Changing an antibody Fv against GTNG_2792

The target is the UPF0457 protein GTNG_2792 from Geobacillus thermodenitrificans.

Target sequence: MMSGIKVEKLNDKLVISWLLSKIEVPISDIVKVTFDDTYGGEEKTAIRIGTPYGATDRLVILTHSNTYILFTTDAISIKNKIFSFINEQLQQK

Starting Fv, with its heavy (H:) and light (L:) chains each numbered sequentially: VH: QVQLVQSGAEVKKPGASVKVSCKASGYISKNDSIHWVRQAPGQGLEWVGWIDPYSGFTFYAQKFRGRVTMTRDTSISTAYMELSRLRSDDTAVYYCARESWEPNSISKILDPWGRGTLVTVSS VL: QAVLTQPPSVSGAPGQRVTISCTGSSSNIEAGNVVHWYQQLPGTAPKLLIYENNKRPSGVPDRFSGSKSGTSASLAITGLQAEDEADYYCQSFLNNFITGVFGGGTQLTVL

Predicted structure:
Amino acid sequence: MMSGIKVEKLNDKLVISWLLSKIEVPISDIVKVTFDDTYGGEEKTAIRIGTPYGATDRLVILTHSNTYILFTTDAISIKNKIFSFINEQLQQK
Amino acid sequence: QVQLVQSGAEVKKPGASVKVSCKASGYISKNDSIHWVRQAPGQGLEWVGWIDPYSGFTFYAQKFRGRVTMTRDTSISTAYMELSRLRSDDTAVYYCARESWEPNSISKILDPWGRGTLVTVSS
Amino acid sequence: QAVLTQPPSVSGAPGQRVTISCTGSSSNIEAGNVVHWYQQLPGTAPKLLIYENNKRPSGVPDRFSGSKSGTSASLAITGLQAEDEADYYCQSFLNNFITGVFGGGTQLTVL
């Protein structure tokens, strides 16, 4: 079984999965999706997903409620998926 | 510090395509995007879309979907906007602009802008 | 495209105060989206004037100010000068901060 971070859209939510954990984020709550290549992540109140060991980059998801830091080797693919989900949501209204 | 240099004016016939380039002369962060905004003569600014040069992701205004394609060549720091099936009301100045993010901020701004590329569509 | 509504023109005498409104809706301006303002002098590219509702970039005089309340944003220009004669655009990113939109633009005339 792959141990990487996976993202999917379920109705109006972004679902972030890693190992046994699932986090649901309302897509309308997403404010910012950026790369952060600083090792270790510096936001102390951020919710960290994945392991920094072996990760080549970090994807930061800012929402109105929380900041999420995803440690992954697939940051470009995950960012593009998230943007595609947002685009789908905009077309459903 | 960053300058956006756009390709020269184009004259096209209806039904043709045009491809405008926008070269960055300076550092572009992997979190920056290139936006395209057009302005028909005597009219206001109209947002066309953006491209993330690092990932290649594109997002287009609904009005232009199906006719616009944005691409990039990272080896020469250049973004492109191609508009197909041109008609006379596509006559406009086409601007590129860099989207940048302030650290620890939720806002993006469009700064700097290119000088614009006039595209004239006439028979 | 989603609509940000500006008056097509405003005018004022030198030294006076003018305001330019930018009206959106509860799904854009009121929902926490920030508003930026751009000045376009004749024959030139737009230039950032006000960002994040009320912030001035370096080089913009303090007689330019911005505000946001409810579904509206406003650009205020005090001490109006001849060189302020330009077109002014409000701009925001709507719908999850991804979709760009400009207001229709306001032509400022200095009498």
């Amino acid at each position: 079984m792959m141990s990487g971070i996976k993202v999917e859209k379920l109705n109006d939510k972004l679902v972030i999965s890693w190992l046994l954990s699932k986090i649901e984020v309302p897509i309308s709550d997403i404010v910012k999706v950026t790369f952060d290549d600083t090792y270790g992540g510096e936001e102390k109140t951020a919710i960290r997903i994945g392991t920094p060991y072996g990760a080549t980059d970090r994807l930061v998801i800012l929402t109105h409620s929380n900041t999420y830091i995803l440690f992954t080797t697939d940051a470009i693919s995950i960012k593009n998926k998230i943007f595609s989900f947002i685009n789908e949501q905009l077309q459903q209204k | 510090q960053v300058q956006l240099v756009q390709s020269g004016a184009e004259v096209k016939k209806p039904g043709a395509s045009v491809k405008v380039s926008c070269k960055a002369s300076g550092y572009i962060s992997k979190n920056d995007s290139i936006h395209w905004v057009r302005q028909a003569p005597g009219q206001g600014l109209e947002w066309v879309g953006w491209i993330d040069p690092y990932s290649g992701f594109t997002f287009y205004a609904q009005k232009f979907r199906g006719r616009v394609t944005m691409t990039r060549d990272t080896s020469i720091s250049t973004a492109y906007m191609e508009l197909s099936r041109l008609r006379s009301d596509d006559t406009a100045v086409y601007y590129c602009a860099r989207e940048s993010w302030e650290p620890n901020s939720i806002s993006k701004i469009l700064d700097p802008w290119g000088r614009g590329t006039l595209v004239t569509v006439s028979s | 495209q989603a609509v940000l509504t500006q008056p097509p023109s405003v005018s004022g005498a030198p030294g006076q105060r003018v305001t330019i409104s930018c009206t959106g809706s509860s799904s854009n301006i009121e929902a926490g989206n920030v508003v930026h303002w751009y000045q376009q002098l004749p024959g030139t590219a737009p230039k950032l004037l006000i960002y994040e509702n009320n912030k001035r970039p370096s080089g913009v005089p303090d007689r330019f100010s911005g505000s946001k309340s409810g579904t509206s944003a406003s650009l205020a220009i005090t001490g109006l000068q001849a060189e302020d004669e330009a077109d002014y655009y409000c701009q925001s990113f709507l719908n999850n901060f991804i979709t760009g939109v400009f207001g229709g633009g306001t032509q400022l005339t200095v009498l």

Every structure and binding effect described here is a computed prediction, not a measurement.

1. What do H:p.Lys30Arg and L:p.Gly32Arg do together? Computed binding goes up, and both changes enter the baseline, the design on which the next step builds. In CDR-H1, arginine keeps lysine's salt bridges to target Asp37 and Asp57 and its contact with Phe35. In CDR-L1, arginine reaches target His64, where glycine had no lasting contact. The added reach may help, though this step cannot separate the two changes.

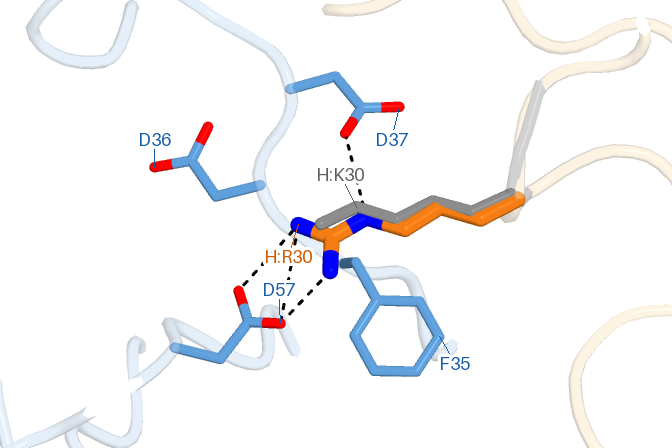
H:p.Lys30Arg beside target Phe35, Asp37 and Asp57, with the old side chain gray, the new one orange and target residues blue. Here and below, any dashes link polar atoms that lie close in one sampled model; the text counts only contacts that most of the models share.

2. How does the baseline respond to H:p.Asp52Gln with H:p.Ser105Ile? Predicted binding is sharply reduced, so neither is kept. H:Asp52 in CDR-H2 pairs with target Lys79, a salt bridge that neutral glutamine cannot make, while H:Ser105 in CDR-H3 hydrogen-bonds through its backbone to target Lys32. The variant cannot be placed reliably on the target, so the lost charge is only a possible cause.

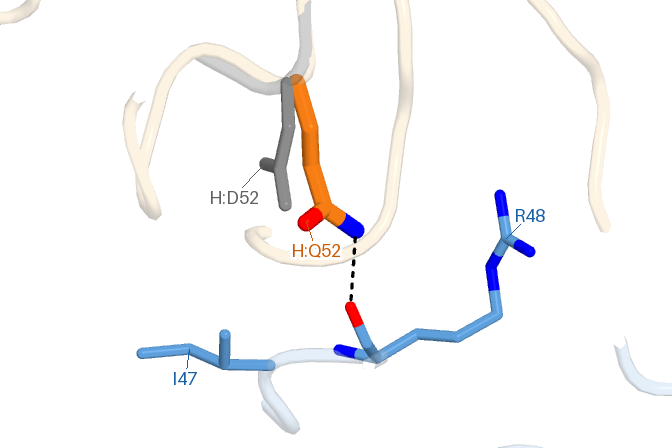
H:p.Asp52Gln, with the old binder overlaid on the new pose near target Ile47 and Arg48.

3. What about L:p.Ile98Tyr alone, in CDR-L3? Predicted binding is improved, and tyrosine joins the baseline. Isoleucine rests against target Ile86 and Leu90; tyrosine keeps Ile86 and adds hydrogen bonds to the backbone of target Ile30 and Val31. The Fv shifts, bringing H:Lys108 onto target Val31 and Lys32 while L:Asn95 and L:Asn96 lose some packing. This site appears to suit a ring that can both pack and hydrogen-bond.

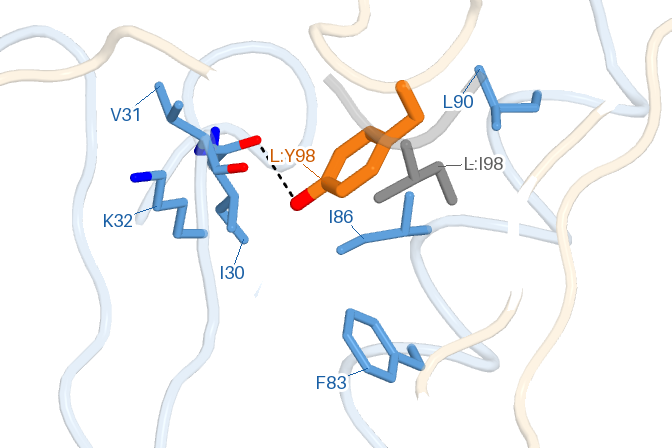
L:p.Ile98Tyr among target Ile30, Val31, Ile86 and Leu90.

4. What follows from H:p.Asn104Gly and L:p.Tyr98Thr? Computed binding goes down, and the baseline stands. Neither residue at H:104, in CDR-H3, holds a steady contact. Threonine touches target Phe83 and Ile86 but lacks tyrosine's bonds to the target backbone, and the pose moves, taking H:Ile106 and H:Lys108 off target Val31. Threonine is probably too short, although glycine may also loosen its loop.

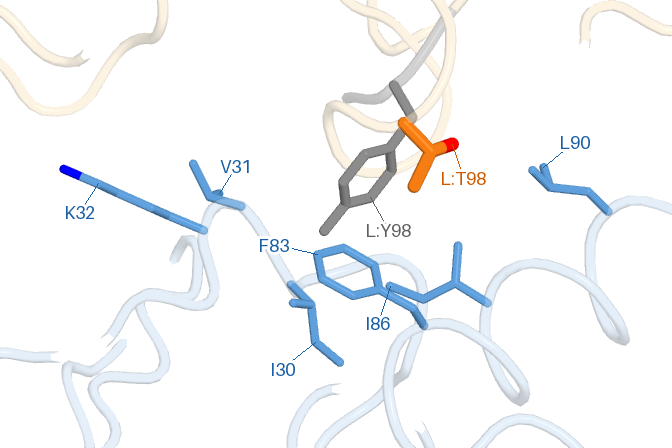
L:p.Tyr98Thr with target Ile30, Val31, Phe83 and Ile86.

5. How does CDR-H1 take H:p.Ser29Arg plus H:p.Arg30Val? The pair reduces predicted binding and is dropped. The new H:Arg29 forms a salt bridge with target Asp37, which serine only grazed. Valine keeps target Phe35 but gives up the bridge to Asp57, and L:Arg32 loses hydrogen bonds too. The exact placement of the positive charge may therefore matter.

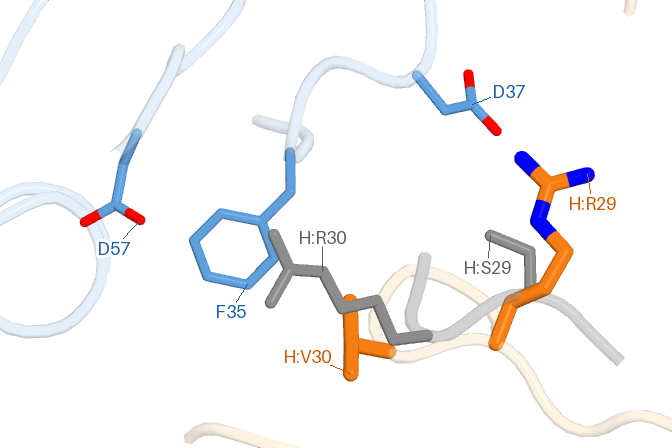
H:p.Ser29Arg and H:p.Arg30Val near target Phe35, Asp37 and Asp57.

6. What happens with H:p.Tyr54Phe and L:p.Phe97Arg? Computed binding goes down steeply, and both are discarded. In CDR-H2, phenylalanine preserves tyrosine's packing against target Phe35 and Ile76. In CDR-L3, arginine hydrogen-bonds to target His64 but abandons the ring's contacts with Asp29 and Val31, and H:Lys108 also leaves target Val31. Poorer nonpolar cover of that valine is a plausible cause, though the missing hydroxyl is not tested separately.

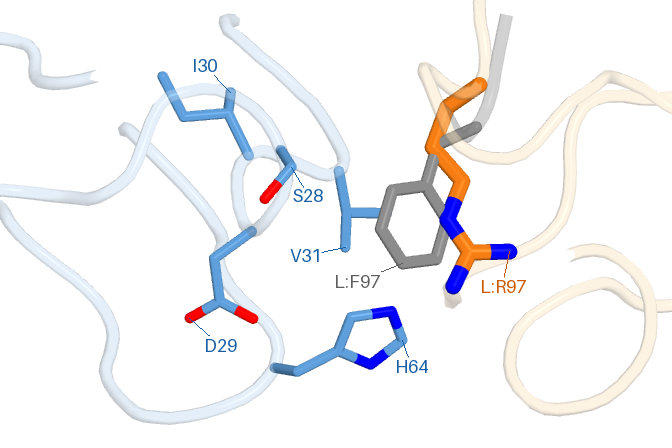
L:p.Phe97Arg beside target Asp29, Val31 and His64.

7. Where do H:p.Asn104His and H:p.Ser107Trp, both in CDR-H3, lead? Predicted binding is reduced, leaving the baseline as it is. Histidine finds target Gly41 from a previously idle position, and tryptophan meets target His64. However, serine's backbone bond to target Lys32 disappears, along with H:Lys108 packing and the bond from L:Tyr98 to target Val31. The added bulk seems to disturb the fit along this target strand.

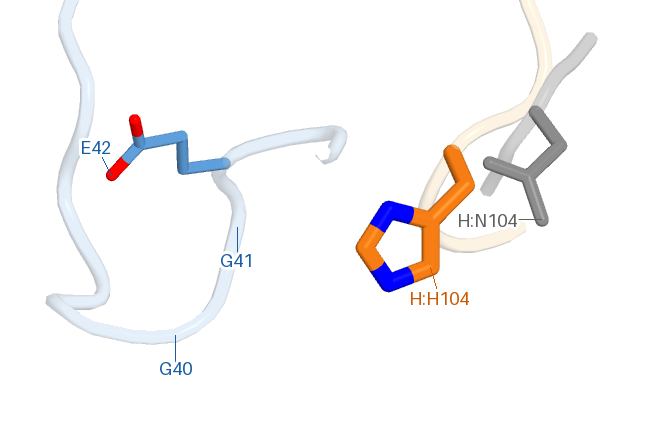
H:p.Asn104His next to target Gly40, Gly41 and Glu42.

8. What is the effect of H:p.Asn31Asp with L:p.Arg32Ile? Computed binding falls, so neither carries forward. In CDR-H1, aspartate retains asparagine's contacts with target Thr34 and Phe35 and adds hydrogen bonds and a salt bridge to target Lys79. Isoleucine, however, holds none of arginine's links to target Ser28, Asp29 and His64, and H:Lys108 loses contacts as well. These losses apparently outweigh the gains.

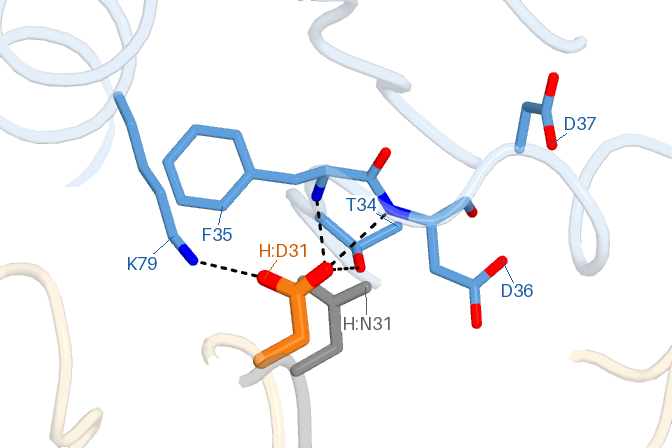
H:p.Asn31Asp with target Thr34, Phe35, Asp36 and Lys79.

9. What comes of combining H:p.Phe59Met, H:p.Ile106Met and L:p.Tyr98Trp? Predicted binding is slightly improved, and all three enter the baseline. Tryptophan keeps the bond to the target's Ile30 backbone, loses the one to Val31, and packs broadly across Ile30, Val31, Lys32, Phe83 and Ile86. H:Met106 in CDR-H3 extends beyond target Val31 to Leu62 and His64, while H:Met59 in CDR-H2 trades target Leu90 for Asn87. Fuller packing may explain the small gain, but no single change can claim it.

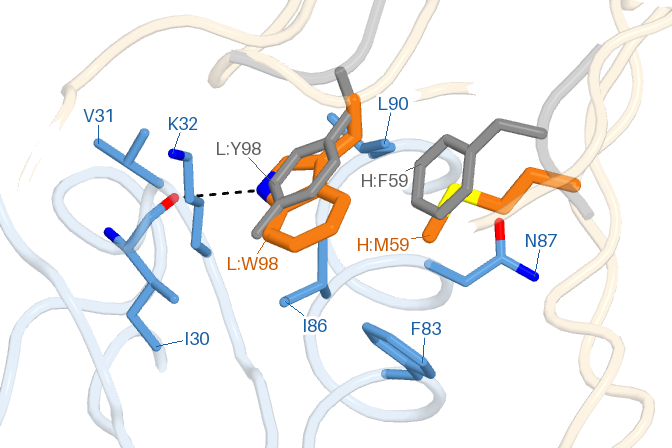
L:p.Tyr98Trp and H:p.Phe59Met amid target Ile30, Val31, Phe83, Ile86 and Asn87.

10. What does the reversal H:p.Met106Ile do by itself? Predicted binding is essentially unchanged, and methionine stays. Isoleucine only brushes target Val31, Leu62 and His64, against which methionine sits snugly. That extra packing seems to be worth little, which suggests that the previous gain comes from the other changes.

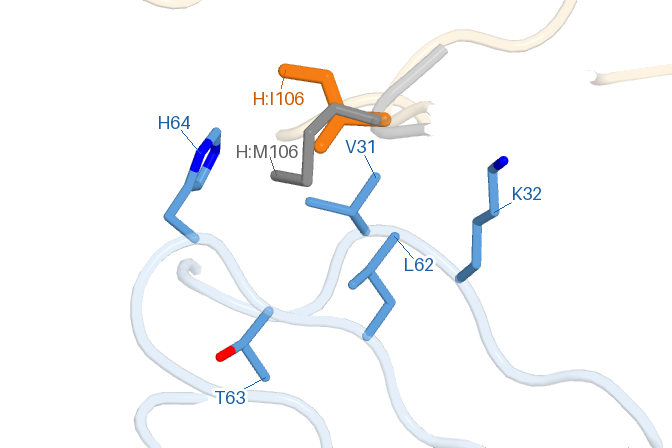
H:p.Met106Ile facing target Val31, Leu62 and His64.

11. And H:p.Ser105Glu with H:p.Met106Tyr? Computed binding stays about level, so the baseline is retained. Glutamate makes the same bond to target Lys32 as serine, using backbone atoms common to both. Tyrosine covers methionine's target partners and adds a hydrogen bond to the Thr63 backbone. Both positions look fairly tolerant, and an extra bond need not bring a net gain.

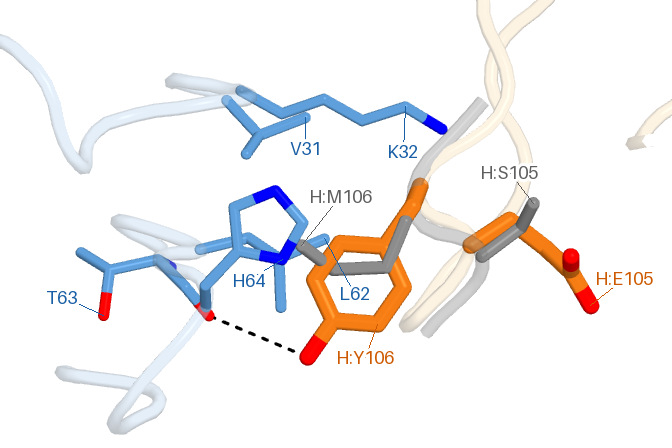
H:p.Ser105Glu and H:p.Met106Tyr near target Lys32, Leu62, Thr63 and His64.

12. How do H:p.Met106Phe, L:p.Arg32Gln and L:p.Trp98Met fare? Together they lower predicted binding and are set aside. Phenylalanine keeps only target Leu62, and glutamine forfeits the salt bridge to target Asp29. L:Met98 still touches the target helix at Phe83 and Ile86 but no longer reaches Ile30, Val31 or Lys32. H:Tyr54 also loses its packing, so several losses could share the blame.

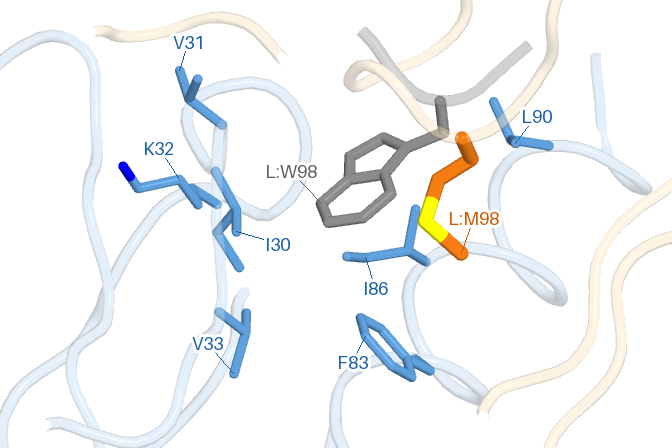
L:p.Trp98Met among target Ile30, Val31, Lys32, Phe83 and Ile86.

13. What results from H:p.Asn31Ser, H:p.Trp50Leu and H:p.Phe57Val? Computed binding goes down, and none is adopted. Serine hydrogen-bonds to target Thr34 but loses asparagine's hold on Phe35. In CDR-H2, leucine lacks tryptophan's contact with target Phe83, while valine keeps Phe83 but misses Ser84 and Asn87. The smaller side chains probably leave too much of the helix and strand uncovered.

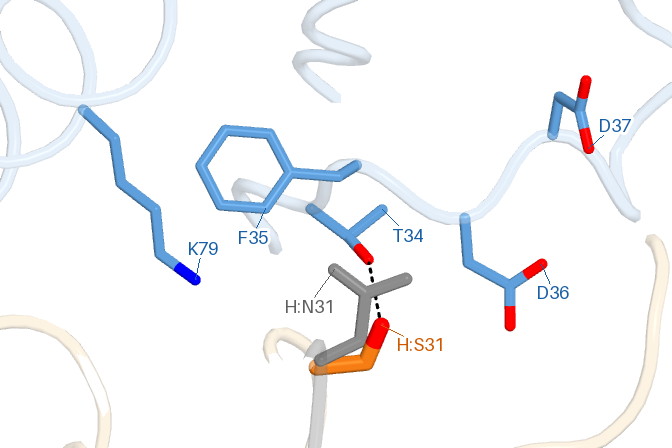
H:p.Asn31Ser alongside target Thr34, Phe35 and Asp37.

14. What if H:p.Met106Arg accompanies L:p.Trp98Thr? Predicted binding is reduced, and the baseline holds. Arginine keeps target Leu62 and hydrogen-bonds to His64, but leaves Val31. Threonine retains only target Phe83 and Ile86, and H:Lys108 loses its bond to the target's Val31 backbone. As in step 4, a short residue at L:98 seems unable to span the site.

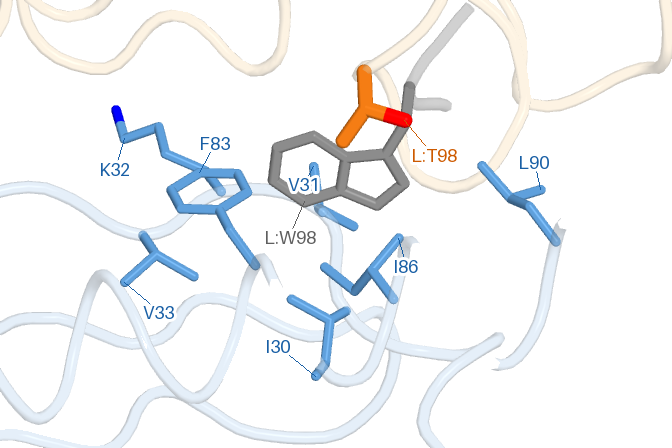
L:p.Trp98Thr with target Ile30, Val31, Phe83 and Ile86.

15. How does L:p.Trp98Thr behave alongside H:p.Trp101Ile and H:p.Glu102Lys? Computed binding again goes down, and the trio is rejected. In CDR-H3, isoleucine preserves tryptophan's contacts with target Lys32 and Thr34, and the backbone of H:Lys102 bonds to target Lys32, which glutamate scarcely reached. Threonine once more loses the target's Ile30 to Lys32 stretch. Its recurrence makes it the likeliest culprit, although it is never tried alone.

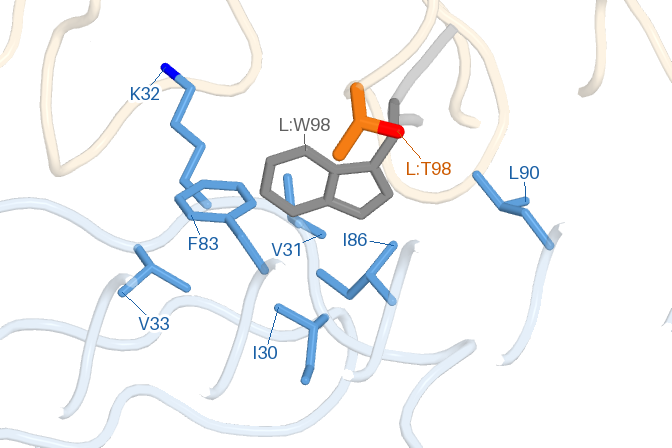
L:p.Trp98Thr shown against target Ile30, Lys32, Phe83 and Ile86.

16. What do H:p.Arg30Ile, H:p.Tyr54Met and H:p.Lys108Tyr bring? Predicted binding is greatly reduced, and all are dropped. The changes remove arginine's charge beside target Asp37 and Asp57, the ring against target Phe35 and Ile76, and the CDR-H3 lysine bonded to the target's Val31 backbone. No trustworthy pose emerges, so the contacts cannot show which loss matters most.

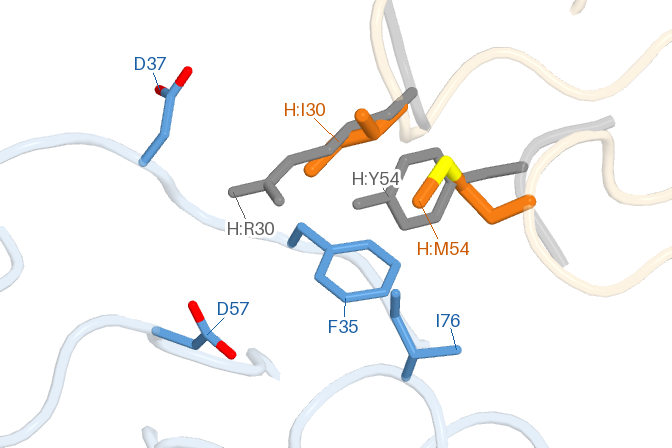
H:p.Arg30Ile and H:p.Tyr54Met with target Phe35, Asp37, Asp57 and Ile76.

17. How about H:p.Asn31His and H:p.Phe57Ser? Computed binding drops a long way, so the baseline remains. Histidine keeps asparagine's contacts and adds target Asp37 and Thr38. Serine bonds to target Asn80 and still touches Phe83, but loses Ser84 and Asn87. Nearby, H:Tyr54 loses its packing and H:Arg30 its bridge to target Asp37. New polar contacts appear to be poor compensation for lost aromatic packing.

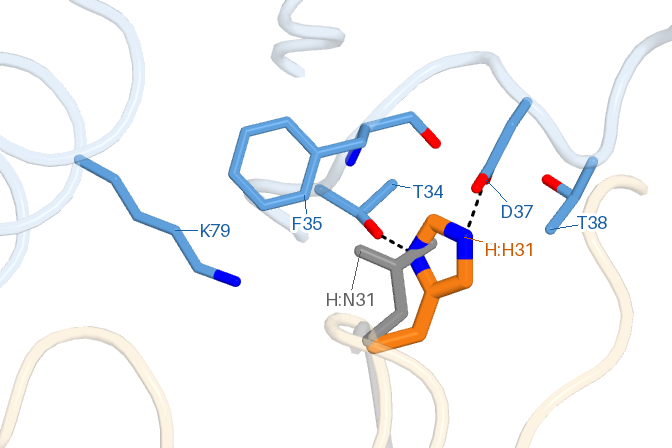
H:p.Asn31His near target Thr34, Phe35, Asp37 and Thr38.

18. What does pairing H:p.Met59Phe with L:p.Asn96Gln do? Predicted binding is improved, and both changes are kept. The restored phenylalanine exchanges target Ile86 for Leu90 while keeping Asn87. In CDR-L3, glutamine retains asparagine's contact with target Ser28 and, being one carbon longer, also reaches Leu90 and hydrogen-bonds to Gln89. Better coverage of this end of the helix is a reasonable explanation, with either change possibly contributing.

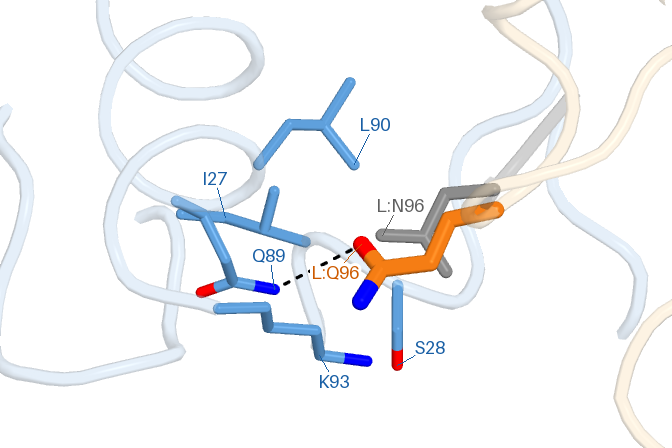
L:p.Asn96Gln beside target Ser28, Gln89 and Leu90.

Step 18 gives the best design overall, which differs from the start by H:p.Lys30Arg, H:p.Ile106Met, L:p.Gly32Arg, L:p.Asn96Gln and L:p.Ile98Trp. Its predicted binding is much improved over the starting Fv, and its interface is modelled with moderate confidence.

Final sequence: VH: QVQLVQSGAEVKKPGASVKVSCKASGYISRNDSIHWVRQAPGQGLEWVGWIDPYSGFTFYAQKFRGRVTMTRDTSISTAYMELSRLRSDDTAVYYCARESWEPNSMSKILDPWGRGTLVTVSS VL: QAVLTQPPSVSGAPGQRVTISCTGSSSNIEARNVVHWYQQLPGTAPKLLIYENNKRPSGVPDRFSGSKSGTSASLAITGLQAEDEADYYCQSFLNQFWTGVFGGGTQLTVL

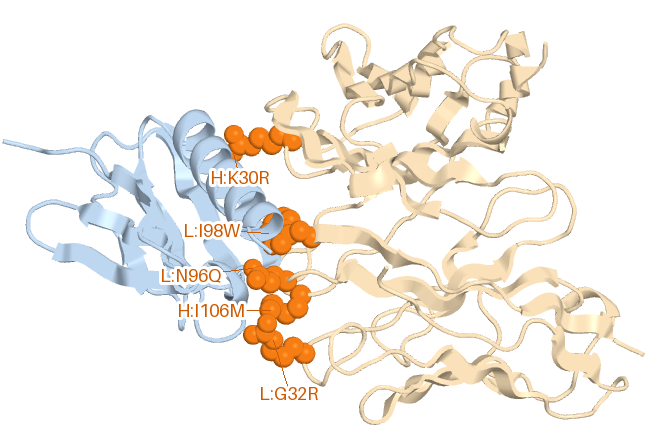
The whole final complex, with the target pale blue, the binder pale orange and side chains that differ from the start as orange spheres.

What, then, does this target want? The predictions favor a large aromatic hydrogen-bond donor at L:98, tryptophan or tyrosine, spanning from the target's Ile30 backbone to the helix at Ile86. They also favor positive charge at H:30, facing target Asp37 and Asp57, and arginine at L:32, facing target Asp29 and His64. H:Asn31 and H:Lys108 supply bonds to the target backbone at Phe35 and Val31.

The favored designs keep aromatic rings at H:50, H:54 and H:57 against the target helix, and at L:97 over target Val31. H:Phe59 with L:Gln96 suits the area around target Gln89 and Leu90. H:106 is more forgiving, accepting methionine, isoleucine or tyrosine.

Most warnings come from combined changes, so they are less certain for any one position. The predictions argue against shrinking L:98 or the CDR-H2 rings, putting a charge at L:97, crowding H:107, and neutralizing H:30, H:52 or L:32. Above all, they discourage gaining contacts elsewhere at the cost of those along target Ile30 to Lys32.